# Mutations in a nanobody designed against a fungal A/B barrel protein

The target was a stress-response A/B barrel domain-containing protein from Agaricomycetes, possibly represented by a single domain. The site was mostly helical, comprising an arginine–tyrosine pair and an alanine-rich stretch with several acidic residues. All structures and outcomes reported here are plausible but untested predictions from structural modelling.

Target sequence: MSTTSADPAISRFLGFKFKEGTTDEQKANAVKGLFKLYEDLARYVNQGPVGGKSLAQGPSRRFDYMFTVEFKNAAARDAFSASPEHEGGKTRLAPIVEDVLAYDYVKEEYGF

Starting nanobody: EVQLVESGGGLVQAGGSLRLSCVASGITLSNNELAWYRQPPGNERDWVATILNDELFYADSVKGRFTVSRDNAKNTLYLQMNSLEPEDTATYYCWDQDDKIWGQGTLVTVSS

This is the structural model for those sequences.
């Protein structure tokens, strides 16, 4: 039994795709809202969001903006996602967002 | 009927204390996250304090003055508010994350 095992921090990779016709101003406001959301819920967050506009080109471009985030642990990640602030953020983005990618993982150390 | 009911609000002079209670009925209060929010007159609902598992979090504006706690045997969440200031005037709501429900609110008025 280990007392050092725990509650590892959870990393998240976020991607956003905006609907056709979304203006640059709307996109900028959405990104600003994302940063505000993470500031408001900073109690659950170790780091981020860090990221920006996708550099992908051509028809394979899937997401317009991408960010990384680190939550304190799984409980904090779940609390963040279920918060009233987060639900409000989702409602404000729904009219202009076509798709959201969110993949969570625990950072692993590779000894090389 | 499933509900959260806040009580303990009222009129108090600056520097005074109040203890708010939030009693759950029809459900057991969440073990993951329980929180207090407040809505000052004419303003948005603001976060005040959270219990996430055994870890406690406080908004900067209330640190050192407010204490959140729970009593599982009484299915009750508490907020002890000391050194109250007029800026603490608001309707106080409890929030249960797992059940995603709000209480009805209890009004706290702090007079100068």
């Amino acid at each position: 039994m280990s007392t050092t095992s725990a509650d590892p921090a959870i990393s998240r990779f976020l991607g956003f795709k905006f609907k056709e016709g979304t203006t640059d101003e709307q996109k900028a406001n959405a990104v600003k809202g994302l940063f505000k959301l993470y500031e408001d819920l900073a109690r659950y967050v170790n780091q981020g969001p860090v990221g920006g506009k996708s550099l992908a080109q051509g028809p394979s471009r899937r997401f317009d903006y991408m960010f990384t985030v680190e939550f304190k642990n799984a409980a904090a990640r779940d609390a963040f996602s279920a918060s009233p602030e987060h639900e409000g953020g989702k409602t404000r983005l729904a009219p202009i967002v076509e798709d959201v990618l969110a993949y969570d993982y625990v950072k692993e150390e590779y000894g090389f | 009927e499933v509900q959260l009911v806040e009580s303990g609000g009222g009129l108090v002079q600056a520097g005074g204390s109040l203890r708010l209670s939030c009693v759950a009925s029809g459900i057991t209060l969440s073990n993951n996250e329980l929180a207090w929010y407040r809505q000052p007159p004419g303003n948005e609902r603001d976060w005040v304090a959270t219990i996430l598992n055994d870890e406690l979090f406080y908004a900067d504006s209330v640190k050192g003055r407010f204490t959140v706690s729970r009593d599982n045997a009484k299915n009750t969440l508490y907020l002890q508010m000391n050194s109250l200031e007029p800026e603490d005037t608001a309707t106080y709501y409890c929030w249960d994350q797992d059940d995603k429900i709000w209480g009805q609110g209890t009004l706290v008025t702090v007079s100068s």

Numbering is sequential along each chain and follows no antibody scheme. Every mutation was made in the nanobody, and each mutant was compared with the baseline, the best design up to that point. Initially, the nanobody's CDRs met target R43, Y44, A79, A82 and P84, while its framework residues Y37, W47 and W102 engaged target R43, P84 and E85.

## N53K

N53, in CDR2, grazed target A75. With lysine there, predicted binding dropped. The mutant had no reliable pose, and so slight an original contact did not explain the loss.

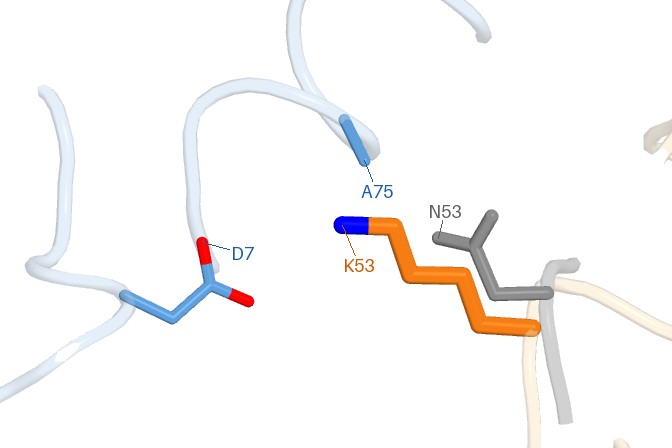
N53K near target D7 and A75, with the old side chain in gray, the new one in orange and target residues in blue. These views use one predicted model apiece and draw its polar contacts as dashes; only those that persist from model to model count as bonds in the text.

## E33I

E33, in CDR1, hydrogen-bonded to target Y44. The isoleucine mutant underperformed the baseline in predicted binding. Its placement was uncertain; isoleucine cannot accept a hydrogen bond, which may have left this arrangement without an anchor.

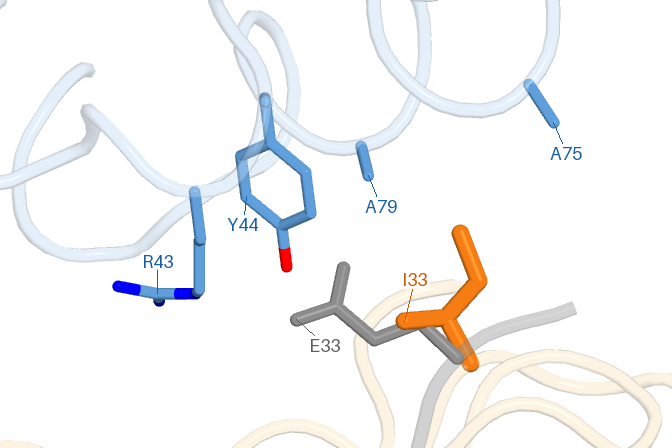
E33I overlaid on the earlier pose, with target R43, Y44, A75 and A79.

## L52W, W95G and Q97L

L52, in CDR2, packed against target Y44 and A79. In CDR3, W95 rested on target P84, and Q97 on target A79 and A82. The triple mutant was predicted to bind more loosely than the baseline. No dependable pose emerged, and the effects of added bulk, a lost ring and a lost amide could not be separated.

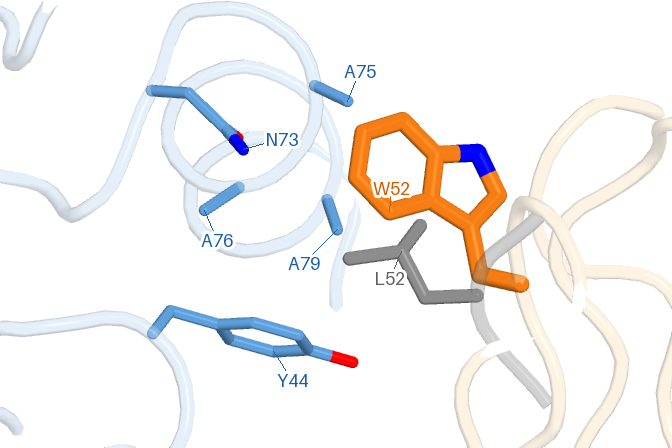
L52W overlaid on the earlier pose, with target Y44, A75, A76 and A79.

## N53S

Serine shortened N53, which lay at the edge of target A75. Modelled binding deteriorated. The binding geometry was unresolved, and the contacts again offered no explanation.

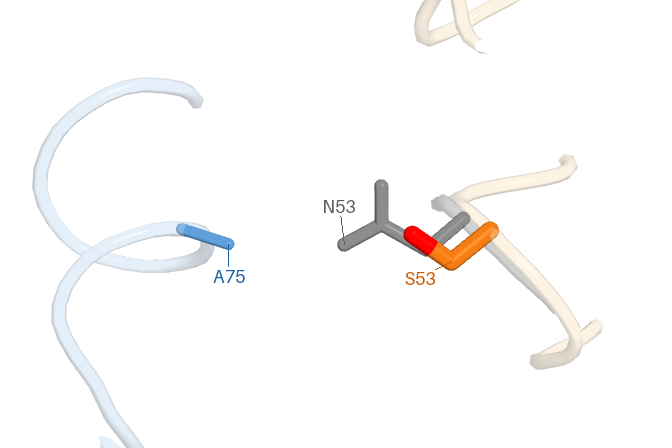
N53S overlaid on the earlier pose, beside target A75.

## F57I

F57, in CDR2, packed against target R43. Isoleucine was expected to weaken binding. The mutant could not be placed reliably, perhaps because a branched side chain lacks the flat aromatic face that suits arginine.

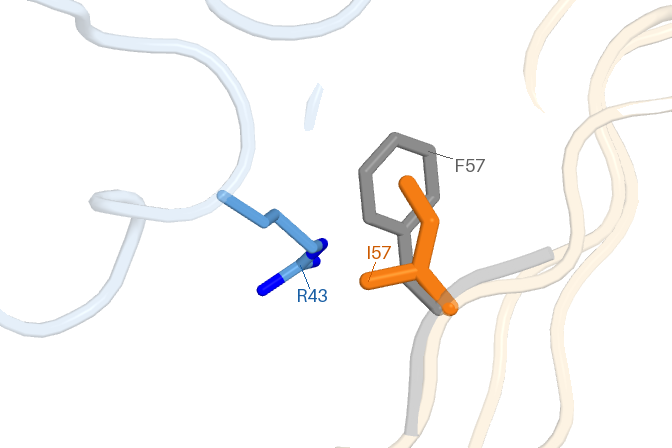
F57I overlaid on the earlier pose, beside target R43.

## W95Y

Tyrosine replaced the tryptophan lying on target P84. This mutant was predicted to hold the target less well than the baseline. Its pose was uncertain. Proline packs well against aromatic rings, and the smaller ring may have covered it less fully.

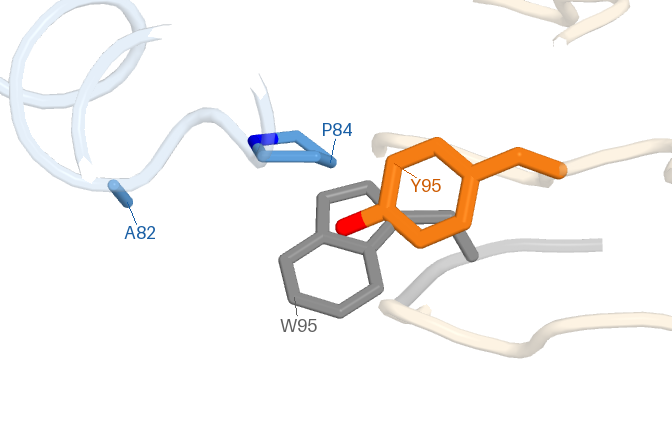
W95Y with target A82 and P84.

## L52A

Alanine trimmed the leucine that touched target Y44 and A79. Computed binding fell. No clear pose was found, possibly because a methyl group could not bridge both residues in this arrangement.

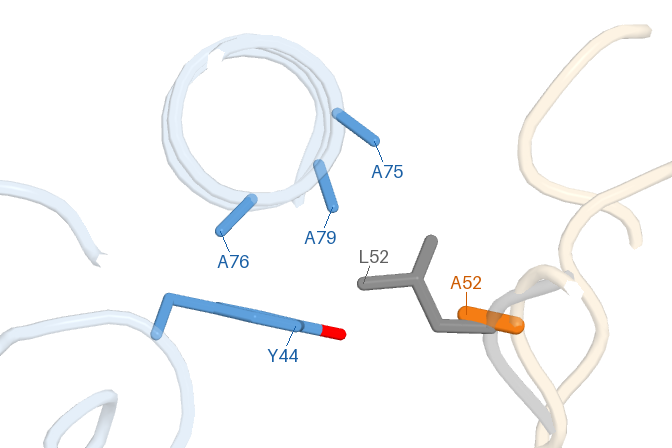
L52A overlaid on the earlier pose, with target Y44, A75, A76 and A79.

## F57E

Glutamate replaced the phenylalanine next to target R43. The mutant trailed the baseline in predicted binding. Despite the opportunity for a salt bridge, it had no credible pose. Together with F57I, this suggested that the ring mattered more than a complementary charge.

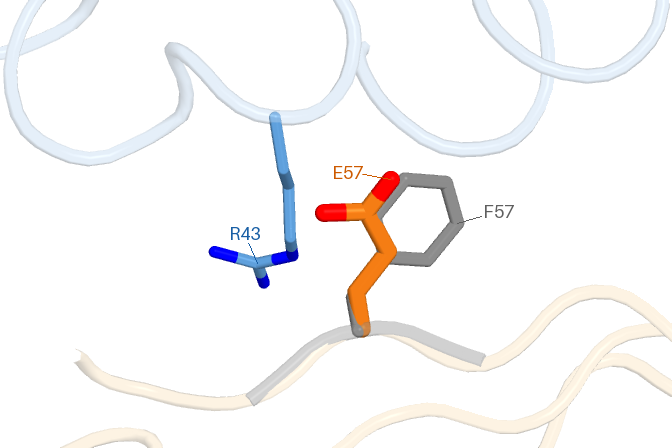
F57E overlaid on the earlier pose, beside target R43.

## Q97S

Serine replaced the glutamine packed against target A79 and A82. The mutant was predicted to bind far more tightly and became the baseline. S97 only brushed target A82, while nanobody L52 gained contact with target A75. Removing a long polar side chain may have let the nanobody settle more comfortably against the alanine-rich helix.

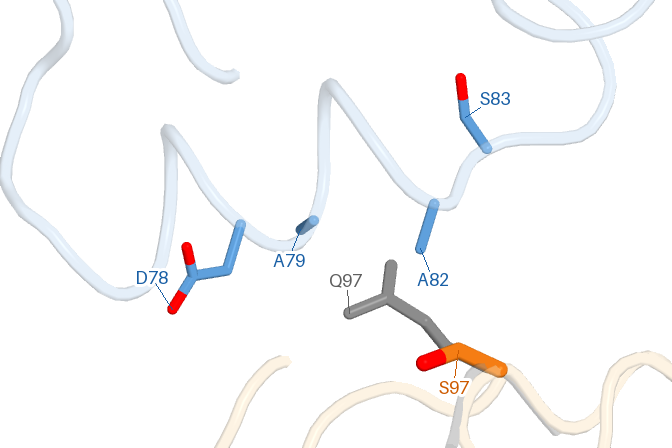
Q97S with target D78, A79, A82 and S83.

## E33I with S97 present

E33 still hydrogen-bonded to target Y44 in the new baseline. With isoleucine, predicted binding deteriorated, and the mutation was not kept.

The pose shifted, placing I33 against target D78 and A82. Nanobody T50 took over the hydrogen bond to target Y44, and L52 left that tyrosine and gained contact with target D78. Nanobody F57 lost target R43, while E55 lost a salt bridge to target K72 and approached the like-charged target D7. These costs may have outweighed the new contacts.

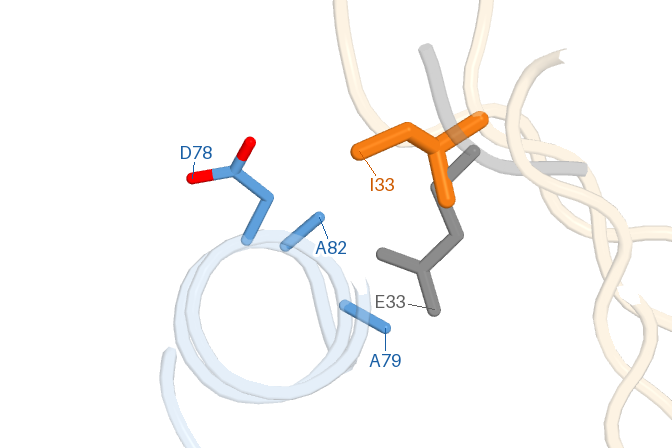
E33I with target D78, A79 and A82, the old nanobody overlaid on the new pose.

## E33I, D54G and E55D

E33 bonded to target Y44. In CDR2, D54 had no stable target contact, and E55 formed the salt bridge to target K72. Together, the mutations were expected to weaken binding sharply. The pose was unresolved. A shorter acid and a more flexible loop may have added to the effect of E33I, but neither was tested alone.

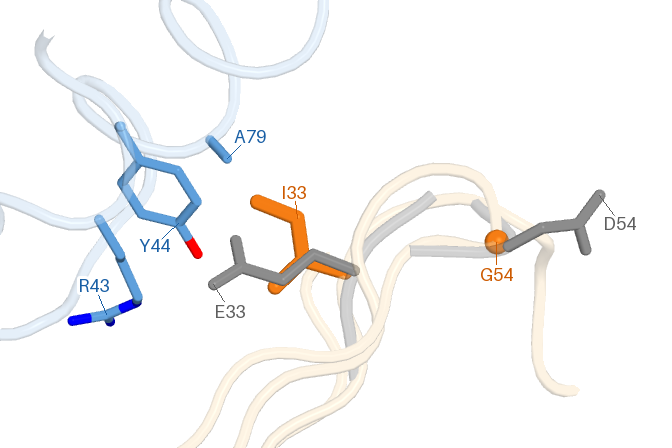
E33I and D54G overlaid on the earlier pose, with target R43, Y44 and A79.

## L52A with S97 present

L52 now touched target Y44, A75 and A79. The alanine mutant was predicted to hold the target far less well than the baseline. It lacked a reliable pose, consistent with leucine supplying needed hydrophobic contact in this arrangement.

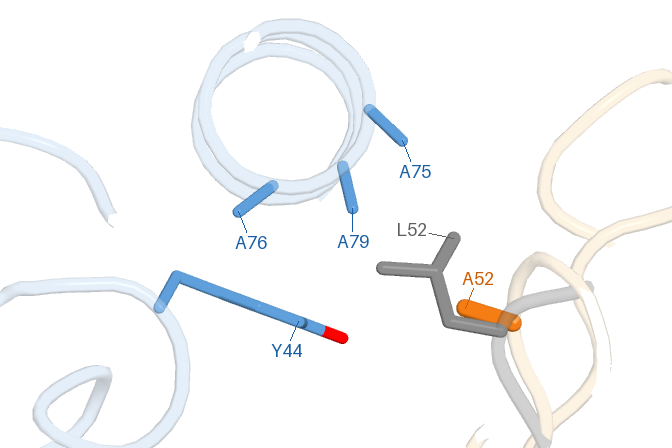
L52A overlaid on the earlier pose, with target Y44, A75, A76 and A79.

## E33G, E55Y and F57Y

The original residues met target Y44, K72 and R43, respectively. Modelled binding dropped steeply. No trustworthy placement emerged. The mutant had lost the acids behind both a hydrogen bond and a salt bridge, but no single mutation could be blamed.

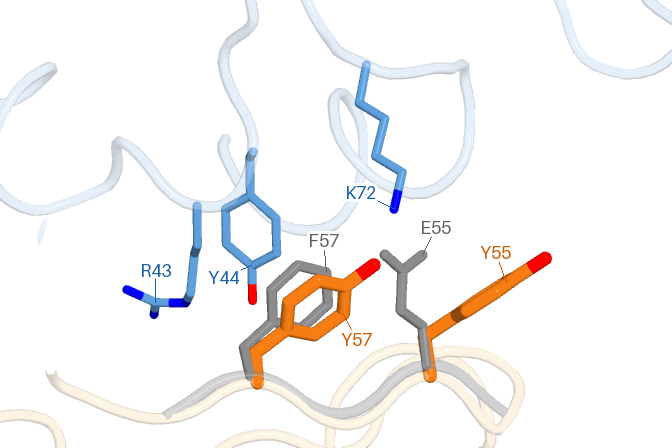
F57Y and E55Y overlaid on the earlier pose, with target R43, Y44 and K72.

## T50H

T50, in CDR2, lightly touched target R43 and Y44. The histidine mutant fell far short of the baseline in predicted binding. Its pose was uncertain, and the ring may have been too bulky beside these two large side chains.

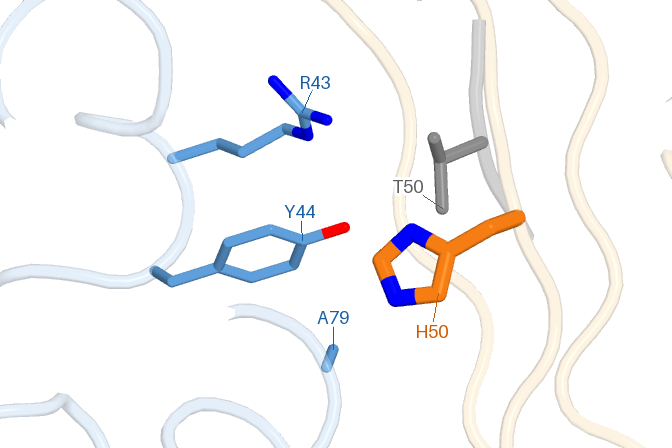
T50H with target R43, Y44 and A79.

## N53D

Aspartate added a negative charge at N53, which still skimmed target A75. Computed binding was much looser than in the baseline. No convincing pose emerged. Repulsion from nearby target acids was possible, although charge could not explain the earlier losses with lysine and serine.

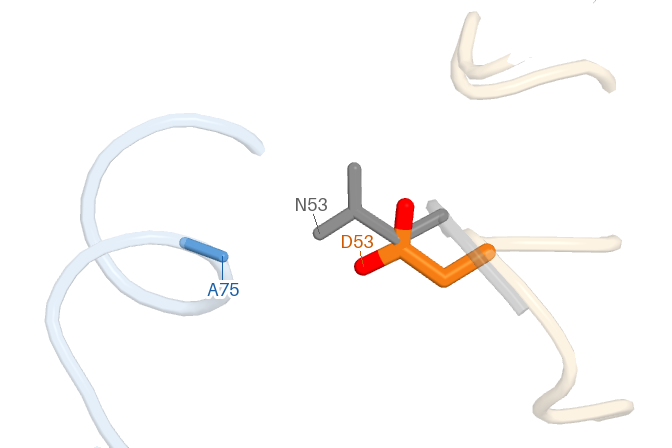
N53D beside target A75.

## E33I, L52A and D99E

E33 bonded to target Y44, L52 packed against target Y44, A75 and A79, and D99, in CDR3, made no lasting contact. Predicted binding improved greatly, and all three mutations joined Q97S in the baseline.

The pose shifted. I33 packed against target D78, A79 and A82, A52 kept only target A79, and E99 remained without a stable partner. Nanobody Y37, T50 and N53 gained hydrogen bonds to target R43, Y44 and D78, respectively. The E55 salt bridge to target K72 and the F57 contact with target R43 were lost.

E33I and L52A had each been unfavorable alone. Alanine may have made room for the shifted pose that isoleucine encouraged, although a contribution from D99E could not be excluded.

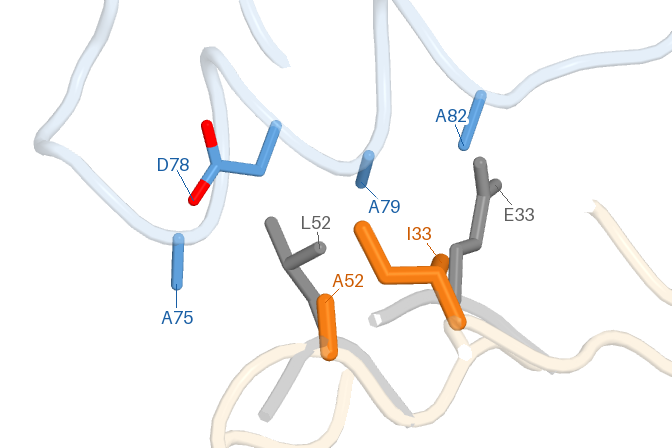
E33I and L52A with target A75, D78, A79 and A82, the old nanobody overlaid on the new pose.

## N53K with I33, A52, S97 and E99 present

N53 now hydrogen-bonded to target D78. With lysine, binding was expected to stay about the same, and the baseline was retained. K53 made no persistent contact, suggesting that this hydrogen bond was dispensable.

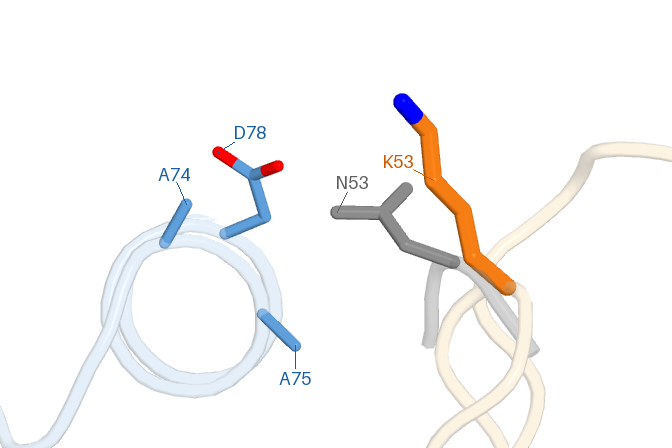
N53K with target A74, A75 and D78.

## The final design and the target's preferences

The best design carried E33I, L52A, Q97S and D99E. It had a confidently modelled interface and was predicted to bind far better than the starting nanobody.

Final sequence: EVQLVESGGGLVQAGGSLRLSCVASGITLSNNILAWYRQPPGNERDWVATIANDELFYADSVKGRFTVSRDNAKNTLYLQMNSLEPEDTATYYCWDSDEKIWGQGTLVTVSS

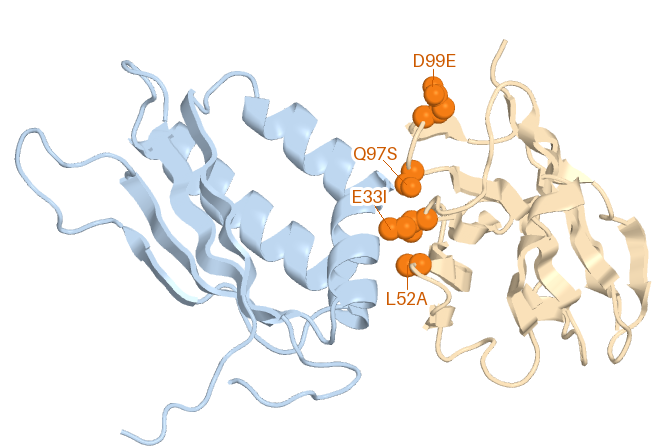
The final complex, with the target in pale blue, the nanobody in pale orange and side chains differing from the start as orange spheres.

The predictions favored compact side chains against the target's alanine-rich helix: serine at nanobody position 97, and isoleucine at 33 with alanine at 52 in the combination that also carried E99.

Aromatic residues carried much of the remaining interface. Nanobody W95, Y37 and W102 surrounded target P84, with W95 also hydrogen-bonding to the backbone of target A82. W47 packed against target R43, and F57 finally lay on target Y44, A75 and A76. Polar anchors joined nanobody Y37 to target R43 and E85, T50 to target Y44, E55 to target N73, and K100, through a salt bridge, to target E87. E55 remained close to the like-charged target D7.

On the backgrounds tested, the predictions argued against a smaller ring at nanobody position 95, a nonaromatic residue at 57, histidine at 50, serine or aspartate at 53, and either E33I or L52A alone. Lysine at 53 was tolerated only in the final background.